Interviewer: The target is a bacterial protein of the phytanoyl-CoA dioxygenase family: MGMISDSDVSQFDQLGYFITDVVIERDRLLAVRQEFDRLYHEGIEEAKSSGNLDNVKAAEGRRSYGEVHKKSQIVSDFVKSGIYLEACQKLIGADADLYWNQAAVKPPKIGKTFNWHQDSGYTETVPLAYITCWTAVSDSNLENGCIWIRPKSHQYGVFPHHQEDENDQVYAGLTAETSQVKELESAIPVEMKAGQVAIFSSLLLHMSGPNTSSCHYRHGFVPQYHVPGVILKKNNQLIGDQIPVLRANKKVD

The starting binder is a nanobody: QVQLQESGGGLVQAGGSLRLSCTTSGFTFSTYIMSWFRQAPGEEREFVGAISRRDGTTDYADSVKGRFTISRDNAKNTFYLQMNSLKTEDTAVYYCAAVRLGAYRSTEGINYWGQGTQVTVSS

Predicted structure:
Amino acid sequence: MGMISDSDVSQFDQLGYFITDVVIERDRLLAVRQEFDRLYHEGIEEAKSSGNLDNVKAAEGRRSYGEVHKKSQIVSDFVKSGIYLEACQKLIGADADLYWNQAAVKPPKIGKTFNWHQDSGYTETVPLAYITCWTAVSDSNLENGCIWIRPKSHQYGVFPHHQEDENDQVYAGLTAETSQVKELESAIPVEMKAGQVAIFSSLLLHMSGPNTSSCHYRHGFVPQYHVPGVILKKNNQLIGDQIPVLRANKKVD
Amino acid sequence: QVQLQESGGGLVQAGGSLRLSCTTSGFTFSTYIMSWFRQAPGEEREFVGAISRRDGTTDYADSVKGRFTISRDNAKNTFYLQMNSLKTEDTAVYYCAAVRLGAYRSTEGINYWGQGTQVTVSS
């Protein structure tokens, strides 16, 4: 466990994020991409069996989906990879759960902007903050729709979010309202090679731009980790996947 | 039982100096970011400064930069605020705070609070 330095942890605290070196092997990344492909094609076939063409069109356009670990043993193993356990140990503590995970695939030419938000902006939890491990399963750059972040934006708590409707340029989602904060840092792009991980606070403002490349998919895998026993503030009920990954500093198989 | 206990507050003349201490117990001190906040009467708690859990990197509110210095001693589970060139607007109750996941400038992100110690700066 030497993939995350003390300087990285300090950068996470100060700026809200850090980026690892290449810490995931090519063969593992390829296996994950193959699972994304399999699940995509299975979703299309399931939609076809419904006999509803609208369901087929929706499935063909769908490249991002959640809870991948429930549909793939490869991904179920992958969410317990050493880099993620080390991030949990150094940022969260001795006990951690998988909170959520998703495939985040952006197709060439048609991949849209996913506008500025905080992951904590979708649901207010207690404790409020958790970590997002945005994993470059393939190269991620300006041309194919890398993420952008605002350094230090994790310091302001949860911004108000409004629903944004899908259009030709933007995916539907919640968008943070940032106008009341006078001194947000300028946005910076997070370009990564396959096998790097951007590890950031659930309170960090981030977005992703369009994929304007002619032929390069942008594949991300985004597991998220929280302390055990996270609840929804509104009703005090447990929320999230609650899959143990770390107990007493040891991996949970 | 988690405890954060501030000490070292008091009355001091403008231009003077004061050193606050925060002694902690009941948690693994070295794994937390430690922050100082302050609250003047009728105001919200405001961030003063913080020190990272690992490499001693500090961050300060603009209003105190160059005048206040934060340090920590992990062996003693103790966190310090050295306040120099004090001004009357520094008058407040000063709170020690511990936070684990990044949001050390916001009261929403704080995991544990101390009881506070009064600092009064007279002209």

Where do they meet?

Designer: The structures are computed, so every effect on binding is a prediction rather than a measurement. The nanobody's CDR1 and CDR2 loops face a target helix carrying Asp6, Val9, Ser10, Asp13 and Gln14. CDR3 also reaches the target's Leu91 and Ile92, the loop around Ala129, and the stretch around Gln155. Numbering runs sequentially along each chain, without an antibody scheme. Each variant is compared with the baseline, the best design so far.

Interviewer: The binder's Asp59, in CDR2, only grazes target Gln14. What is the expected binding outcome of Asp59Thr?

Designer: Probably diminished binding. The variant has no reliable placement on the target, and so faint an original contact doesn't explain the loss.

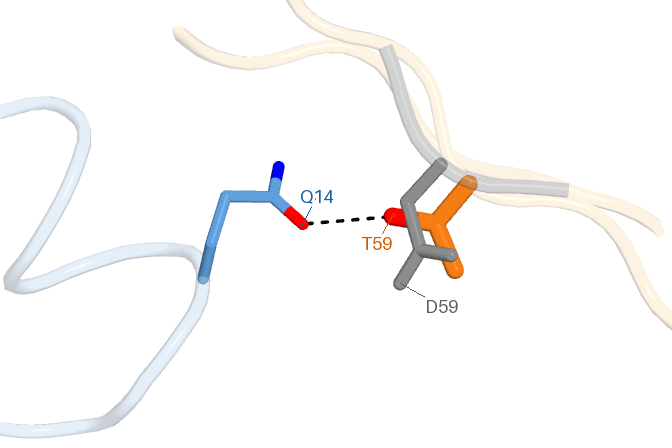
Asp59Thr beside target Gln14, with the old side chain in gray, the new one in orange and the target's residues in blue. Dashes in these pictures mark polar contacts in a single prediction; the description keeps to bonds found in a majority of the models.

Interviewer: Ser106, in CDR3, brushes the target's Gln155, Tyr156 and Gly157. How should Ser106Gln rank against the baseline?

Designer: Below it in predicted binding, and its position on the target is uncertain. The longer glutamine may be hard to accommodate so near that surface.

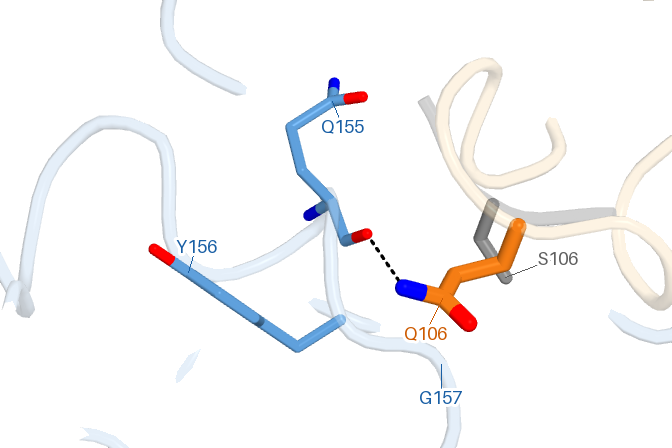
Ser106Gln with target Gln155, Tyr156 and Gly157.

Interviewer: Ser52, in CDR2, hydrogen-bonds to target Ser10. Is Ser52Asn a neutral change for binding?

Designer: Yes, it is predicted to be about neutral, so the baseline stays. Asparagine trades the bond for light contact with the target's Ser10, Asp13 and Gln14, which suggests that this bond is dispensable.

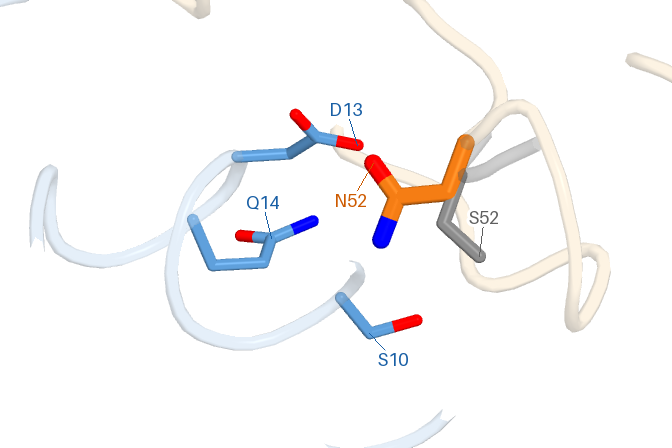
Ser52Asn with target Ser10, Asp13 and Gln14.

Interviewer: Gly102, in CDR3, hydrogen-bonds through its backbone to the target's His154 and Gln155. Is Gly102Met harmful or helpful to the complex?

Designer: Harmful, by the prediction, with no dependable bound arrangement. Glycine takes little room and permits unusual backbone angles, and either property could help the loop approach the target.

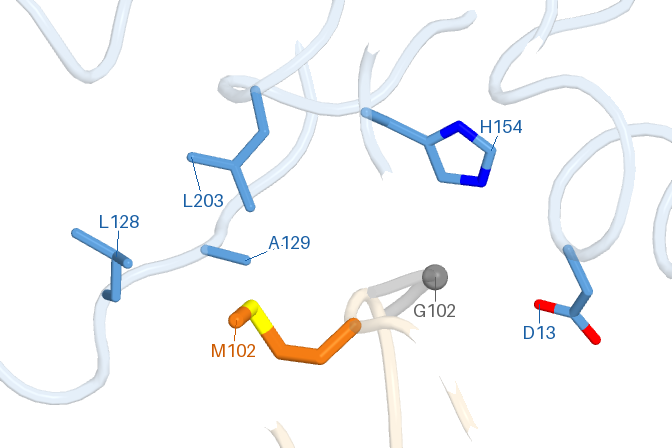
Gly102Met with target Asp13, Leu128, Ala129, His154 and Leu203.

Interviewer: Arg53, in CDR2, rests against target Val9 and forms a salt bridge with target Asp13. What should we expect from Arg53Lys?

Designer: Much weaker predicted binding, and no clear docking position. Lysine keeps the positive charge, so charge alone seems insufficient. Arginine's longer reach and broad, hydrogen-bonding guanidinium group may be what suits the aspartate.

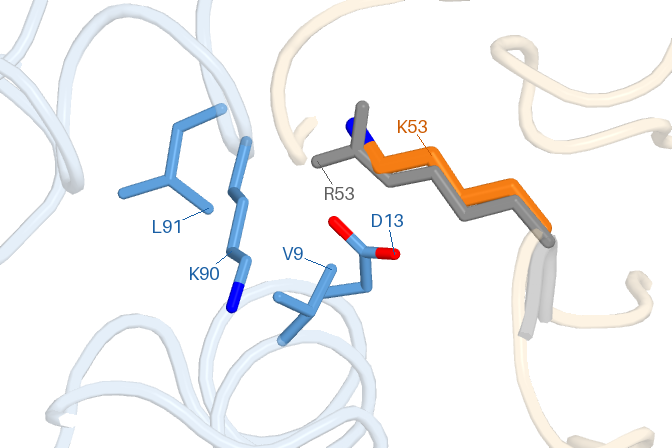
Arg53Lys with target Val9, Asp13, Lys90 and Leu91.

Interviewer: Where should Arg53Asn rank, replacing that same partner of the target's Val9 and Asp13?

Designer: Far below the baseline in computed binding. The geometry is unresolved, but asparagine is short and uncharged, so it cannot form the salt bridge and probably offers less packing.

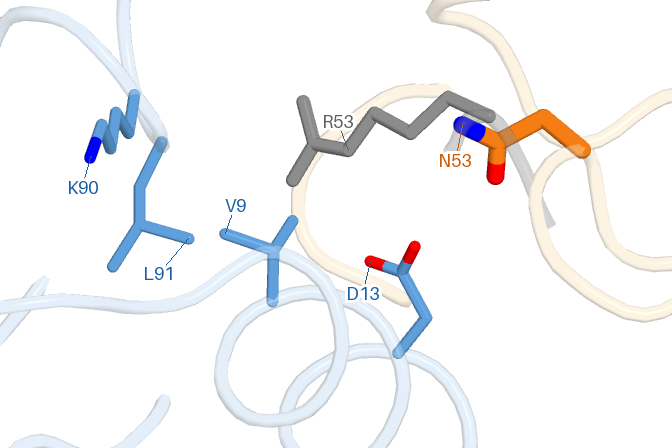
Arg53Asn with target Val9, Asp13, Lys90 and Leu91.

Interviewer: Ile33, in CDR1, lies against target Asp13. Is Ile33Arg neutral as far as binding goes?

Designer: No, it is predicted to be detrimental, and the model cannot place the variant with confidence. A positive charge near an aspartate sounds attractive, but arginine may be too long here, or may crowd the binder's Arg53, which already pairs with it.

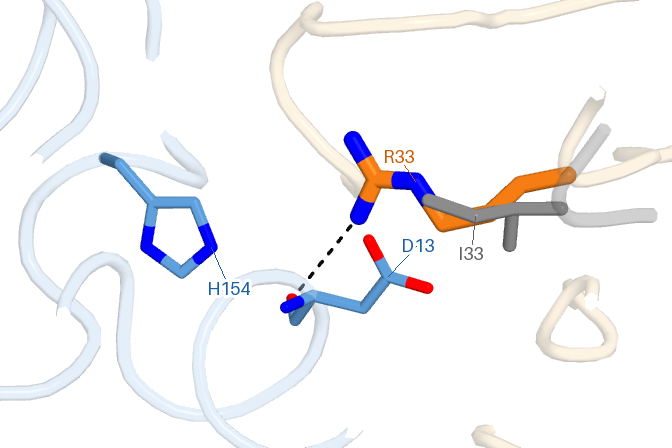
Ile33Arg with target Asp13 and His154.

Interviewer: Ile33Tyr puts an aromatic ring at that same contact with target Asp13. Does it help or harm?

Designer: It is expected to harm binding greatly. There is no trustworthy complex to inspect, though a bulky, rigid ring would plausibly keep the nanobody from settling against the helix.

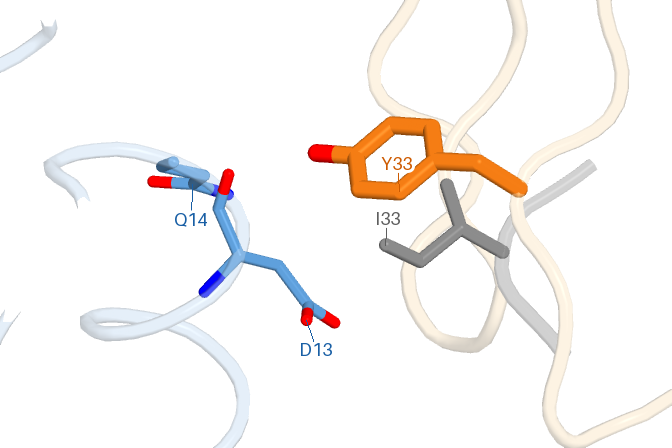
Ile33Tyr with target Asp13 and Gln14.

Interviewer: Back at the binder's Arg53, with its contacts to target Val9 and Asp13, what is the expected outcome of Arg53Leu?

Designer: Probably diminished binding, though less severely than with lysine or asparagine. Its placement is doubtful too. Leucine might retain some nonpolar contact with the valine, but all three replacements point to a need for arginine's particular reach and head group.

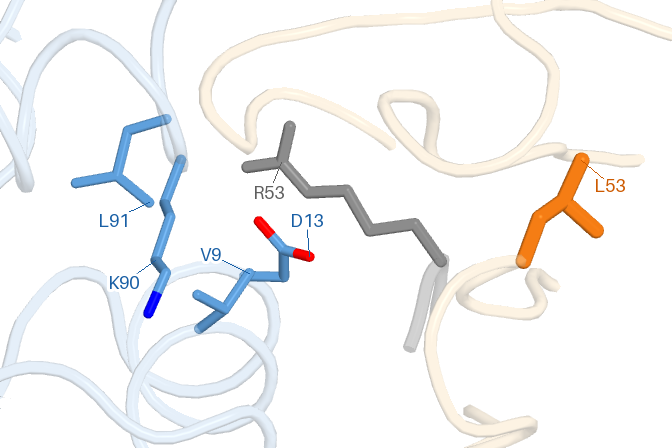
Arg53Leu, laid onto the baseline's pose, with target Val9, Asp13, Lys90 and Leu91.

Interviewer: Next door in CDR2, Arg54 touches the target's Asp6 and Val9, forming a salt bridge with the aspartate. How should Arg54Val rank?

Designer: Far above the baseline in predicted binding, so it becomes the new baseline. Valine sits against the target's Asp6, Val9 and Ser10. Elsewhere, the binder's Ala103 takes up packing against target Gln155 as its Tyr104 and Arg105 give that up, and its Thr57 leaves target Gln14. A compact nonpolar side chain may fit this helix face well enough to outweigh a salt bridge.

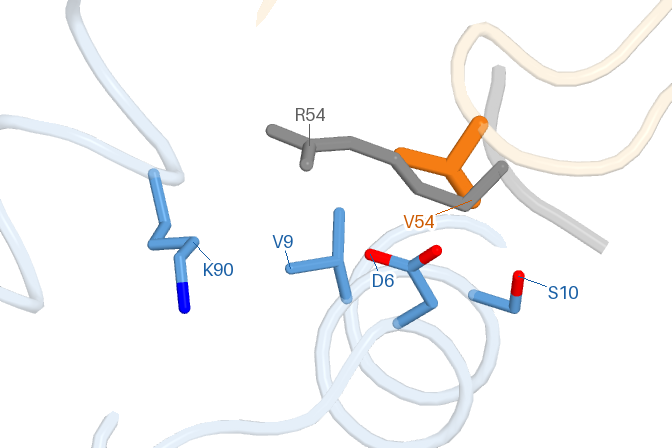
Arg54Val with target Asp6, Val9, Ser10 and Lys90.

Interviewer: In this baseline, Asn111 of CDR3 hydrogen-bonds to the backbone of target Leu128. Is Asn111Val a neutral replacement?

Designer: No, the computed effect is detrimental. Valine makes no lasting target contact, although the binder's Tyr104 and Arg105 regain packing against target Gln155, and its Glu108 bonds to the backbone of target Val158. A branched, nonpolar residue may be poorly suited to this spot.

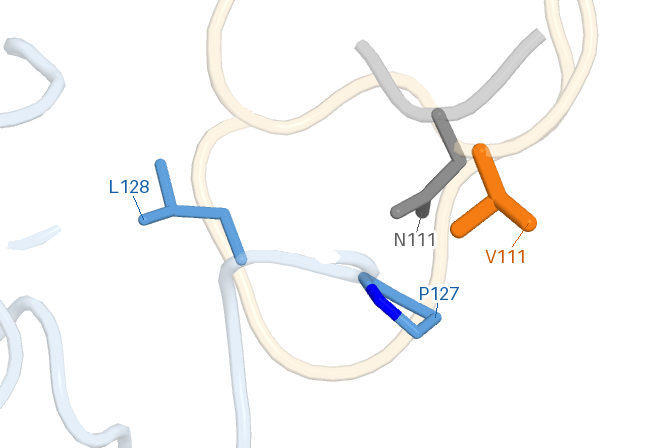
Asn111Val with target Pro127 and Leu128.

Interviewer: Asn111Glu replaces the same asparagine, bonded to target Leu128. Harmful or helpful?

Designer: Helpful to predicted binding, and it joins Arg54Val in the baseline. Glutamate only skims target Pro127. Since it also gives up the hydrogen bond, that loss alone cannot account for valine's result. The position may prefer a polar or charged residue, but the contacts don't explain the gain.

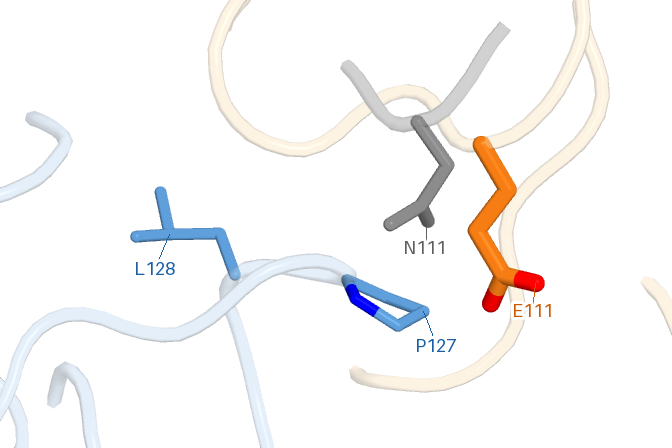
Asn111Glu with target Pro127 and Leu128.

Interviewer: The binder's Ile33 still leans on target Asp13. What binding outcome is expected for Ile33Val?

Designer: Probably improved binding, and this replacement is carried forward too. Valine keeps the same contact with one carbon fewer. Together with the arginine and tyrosine results, that suggests a tight space where a smaller side chain fits more comfortably.

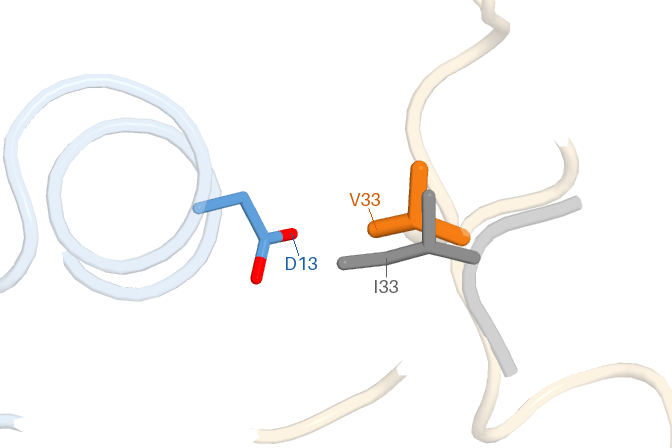
Ile33Val with target Asp13.

Interviewer: Leu101, in CDR3, now nestles among the target's Phe12, Leu91, Ile92, Ala129, Tyr130 and Ile131, and its backbone bonds to target Ser201. Where should Leu101Tyr rank?

Designer: Below the baseline in modelled binding. Tyrosine keeps the backbone bond and the contacts with target residues 129 to 131, but loses Phe12, Leu91 and Ile92. The loop's other contacts shift: the binder's Gly102 and Tyr104 gain backbone bonds in the target's His154 and Gln155 region, while its Ala103 and Ser106 lose contacts there. Leucine seems to match this hydrophobic pocket better than a larger ring with a polar tip.

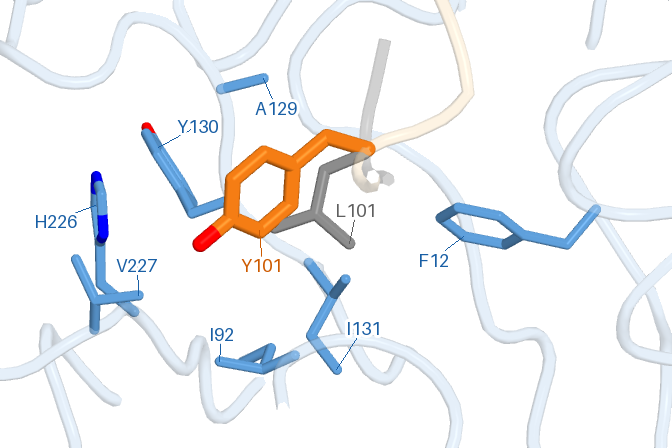
Leu101Tyr with target Phe12, Ile92, Ala129, Tyr130, Ile131, His226 and Val227.

Interviewer: Arg100, also in CDR3, lies against target Ile92 and hydrogen-bonds to its backbone. Is Arg100Ile neutral?

Designer: No, it is predicted to be strongly detrimental. Isoleucine makes only glancing contact with the target's Asp13, Leu91, Ile92 and Val227. The binder's Leu101 loses target Ile92 and Ser201, and its Ala103 loses target His154, while CDR2 gains some contacts with the helix. Isoleucine's side chain cannot donate a hydrogen bond, and the arginine's bond probably helps seat the neighboring residues.

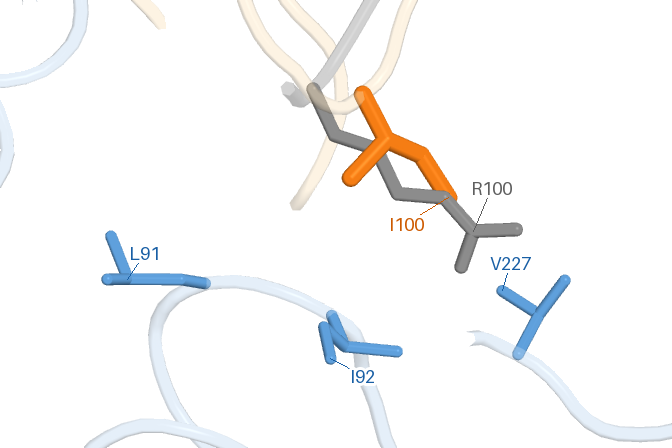
Arg100Ile with target Leu91, Ile92 and Val227.

Interviewer: Asp55, in CDR2, has only marginal contact with target Ser10 in this baseline. Does Asp55Lys harm or help the complex?

Designer: The prediction is that it harms. Lysine reaches target Asp6 but forms no salt bridge, and the binder's Ser106 stops packing against target Gln155. Reversing the charge may unsettle CDR2, though the contacts leave the cause unclear.

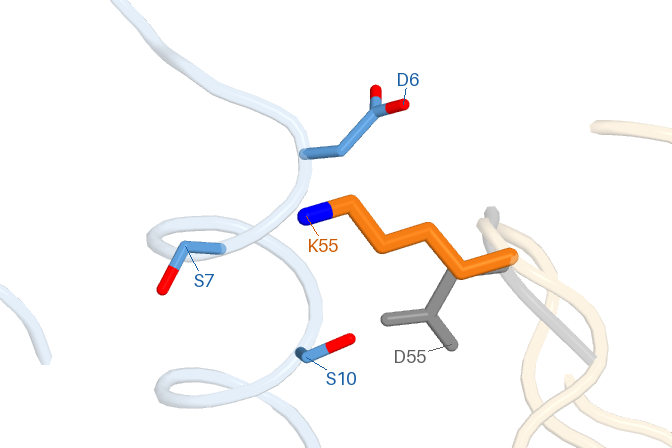
Asp55Lys with target Asp6, Ser7 and Ser10.

Interviewer: The binder's Ser52 now just brushes target Ser10. What is the expected outcome of Ser52Thr?

Designer: Probably diminished binding. Threonine lightly touches the target's Ser10, Asp13 and Gln14. The binder's Asp55 and Thr57 gain contacts with that helix and its Tyr104 gains a backbone bond to target Gln155, but CDR3 loses packing against the target's Gln14, His154 and Gln155. Asparagine is tolerated here in the starting design, so threonine's branching near the backbone may be the difficulty, though the baselines differ.

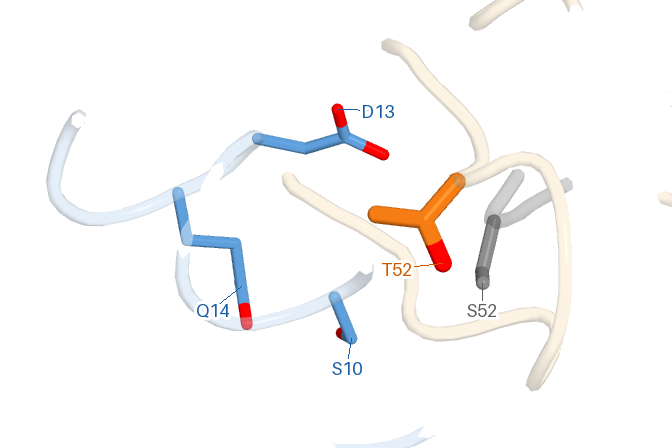
Ser52Thr with target Ser10, Asp13 and Gln14.

Interviewer: Which design ranks highest overall?

Designer: Ile33Val/Arg54Val/Asn111Glu, which has a confidently modelled interface and far better predicted binding than the start. Its sequence is: QVQLQESGGGLVQAGGSLRLSCTTSGFTFSTYVMSWFRQAPGEEREFVGAISRVDGTTDYADSVKGRFTISRDNAKNTFYLQMNSLKTEDTAVYYCAAVRLGAYRSTEGIEYWGQGTQVTVSS

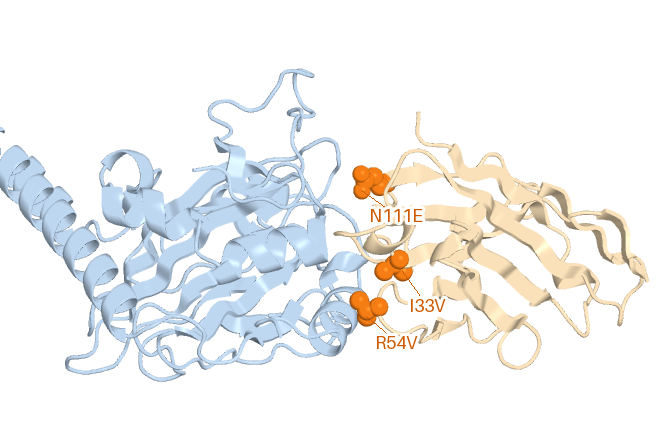
The whole final complex, with the target in pale blue, the binder in pale orange and the side chains of Ile33Val/Arg54Val/Asn111Glu as orange spheres.

Interviewer: So what does this target want from a binder?

Designer: Along the helix, the predictions favor arginine at binder position 53, pairing with target Asp13 and bonding to the backbone of target Leu91, with compact valines at binder positions 33 and 54.

In CDR3, they favor Arg100 to hold the backbone of target Ile92, Leu101 to fill the hydrophobic pocket, and glycine at 102. Glutamate is preferred at 111, despite little direct contact. The binder's Ala103, Tyr104, Ser106 and Glu108 complete the modelled interface against the target's Asp13, Gln14 and His154 through Gly157.

They argue against larger side chains at binder positions 33, 101, 102 and 106, threonine at 52 or 59, lysine at 55 and valine at 111. Above all, they disfavor an aromatic ring at 33 and giving up the arginine at either 53 or 100.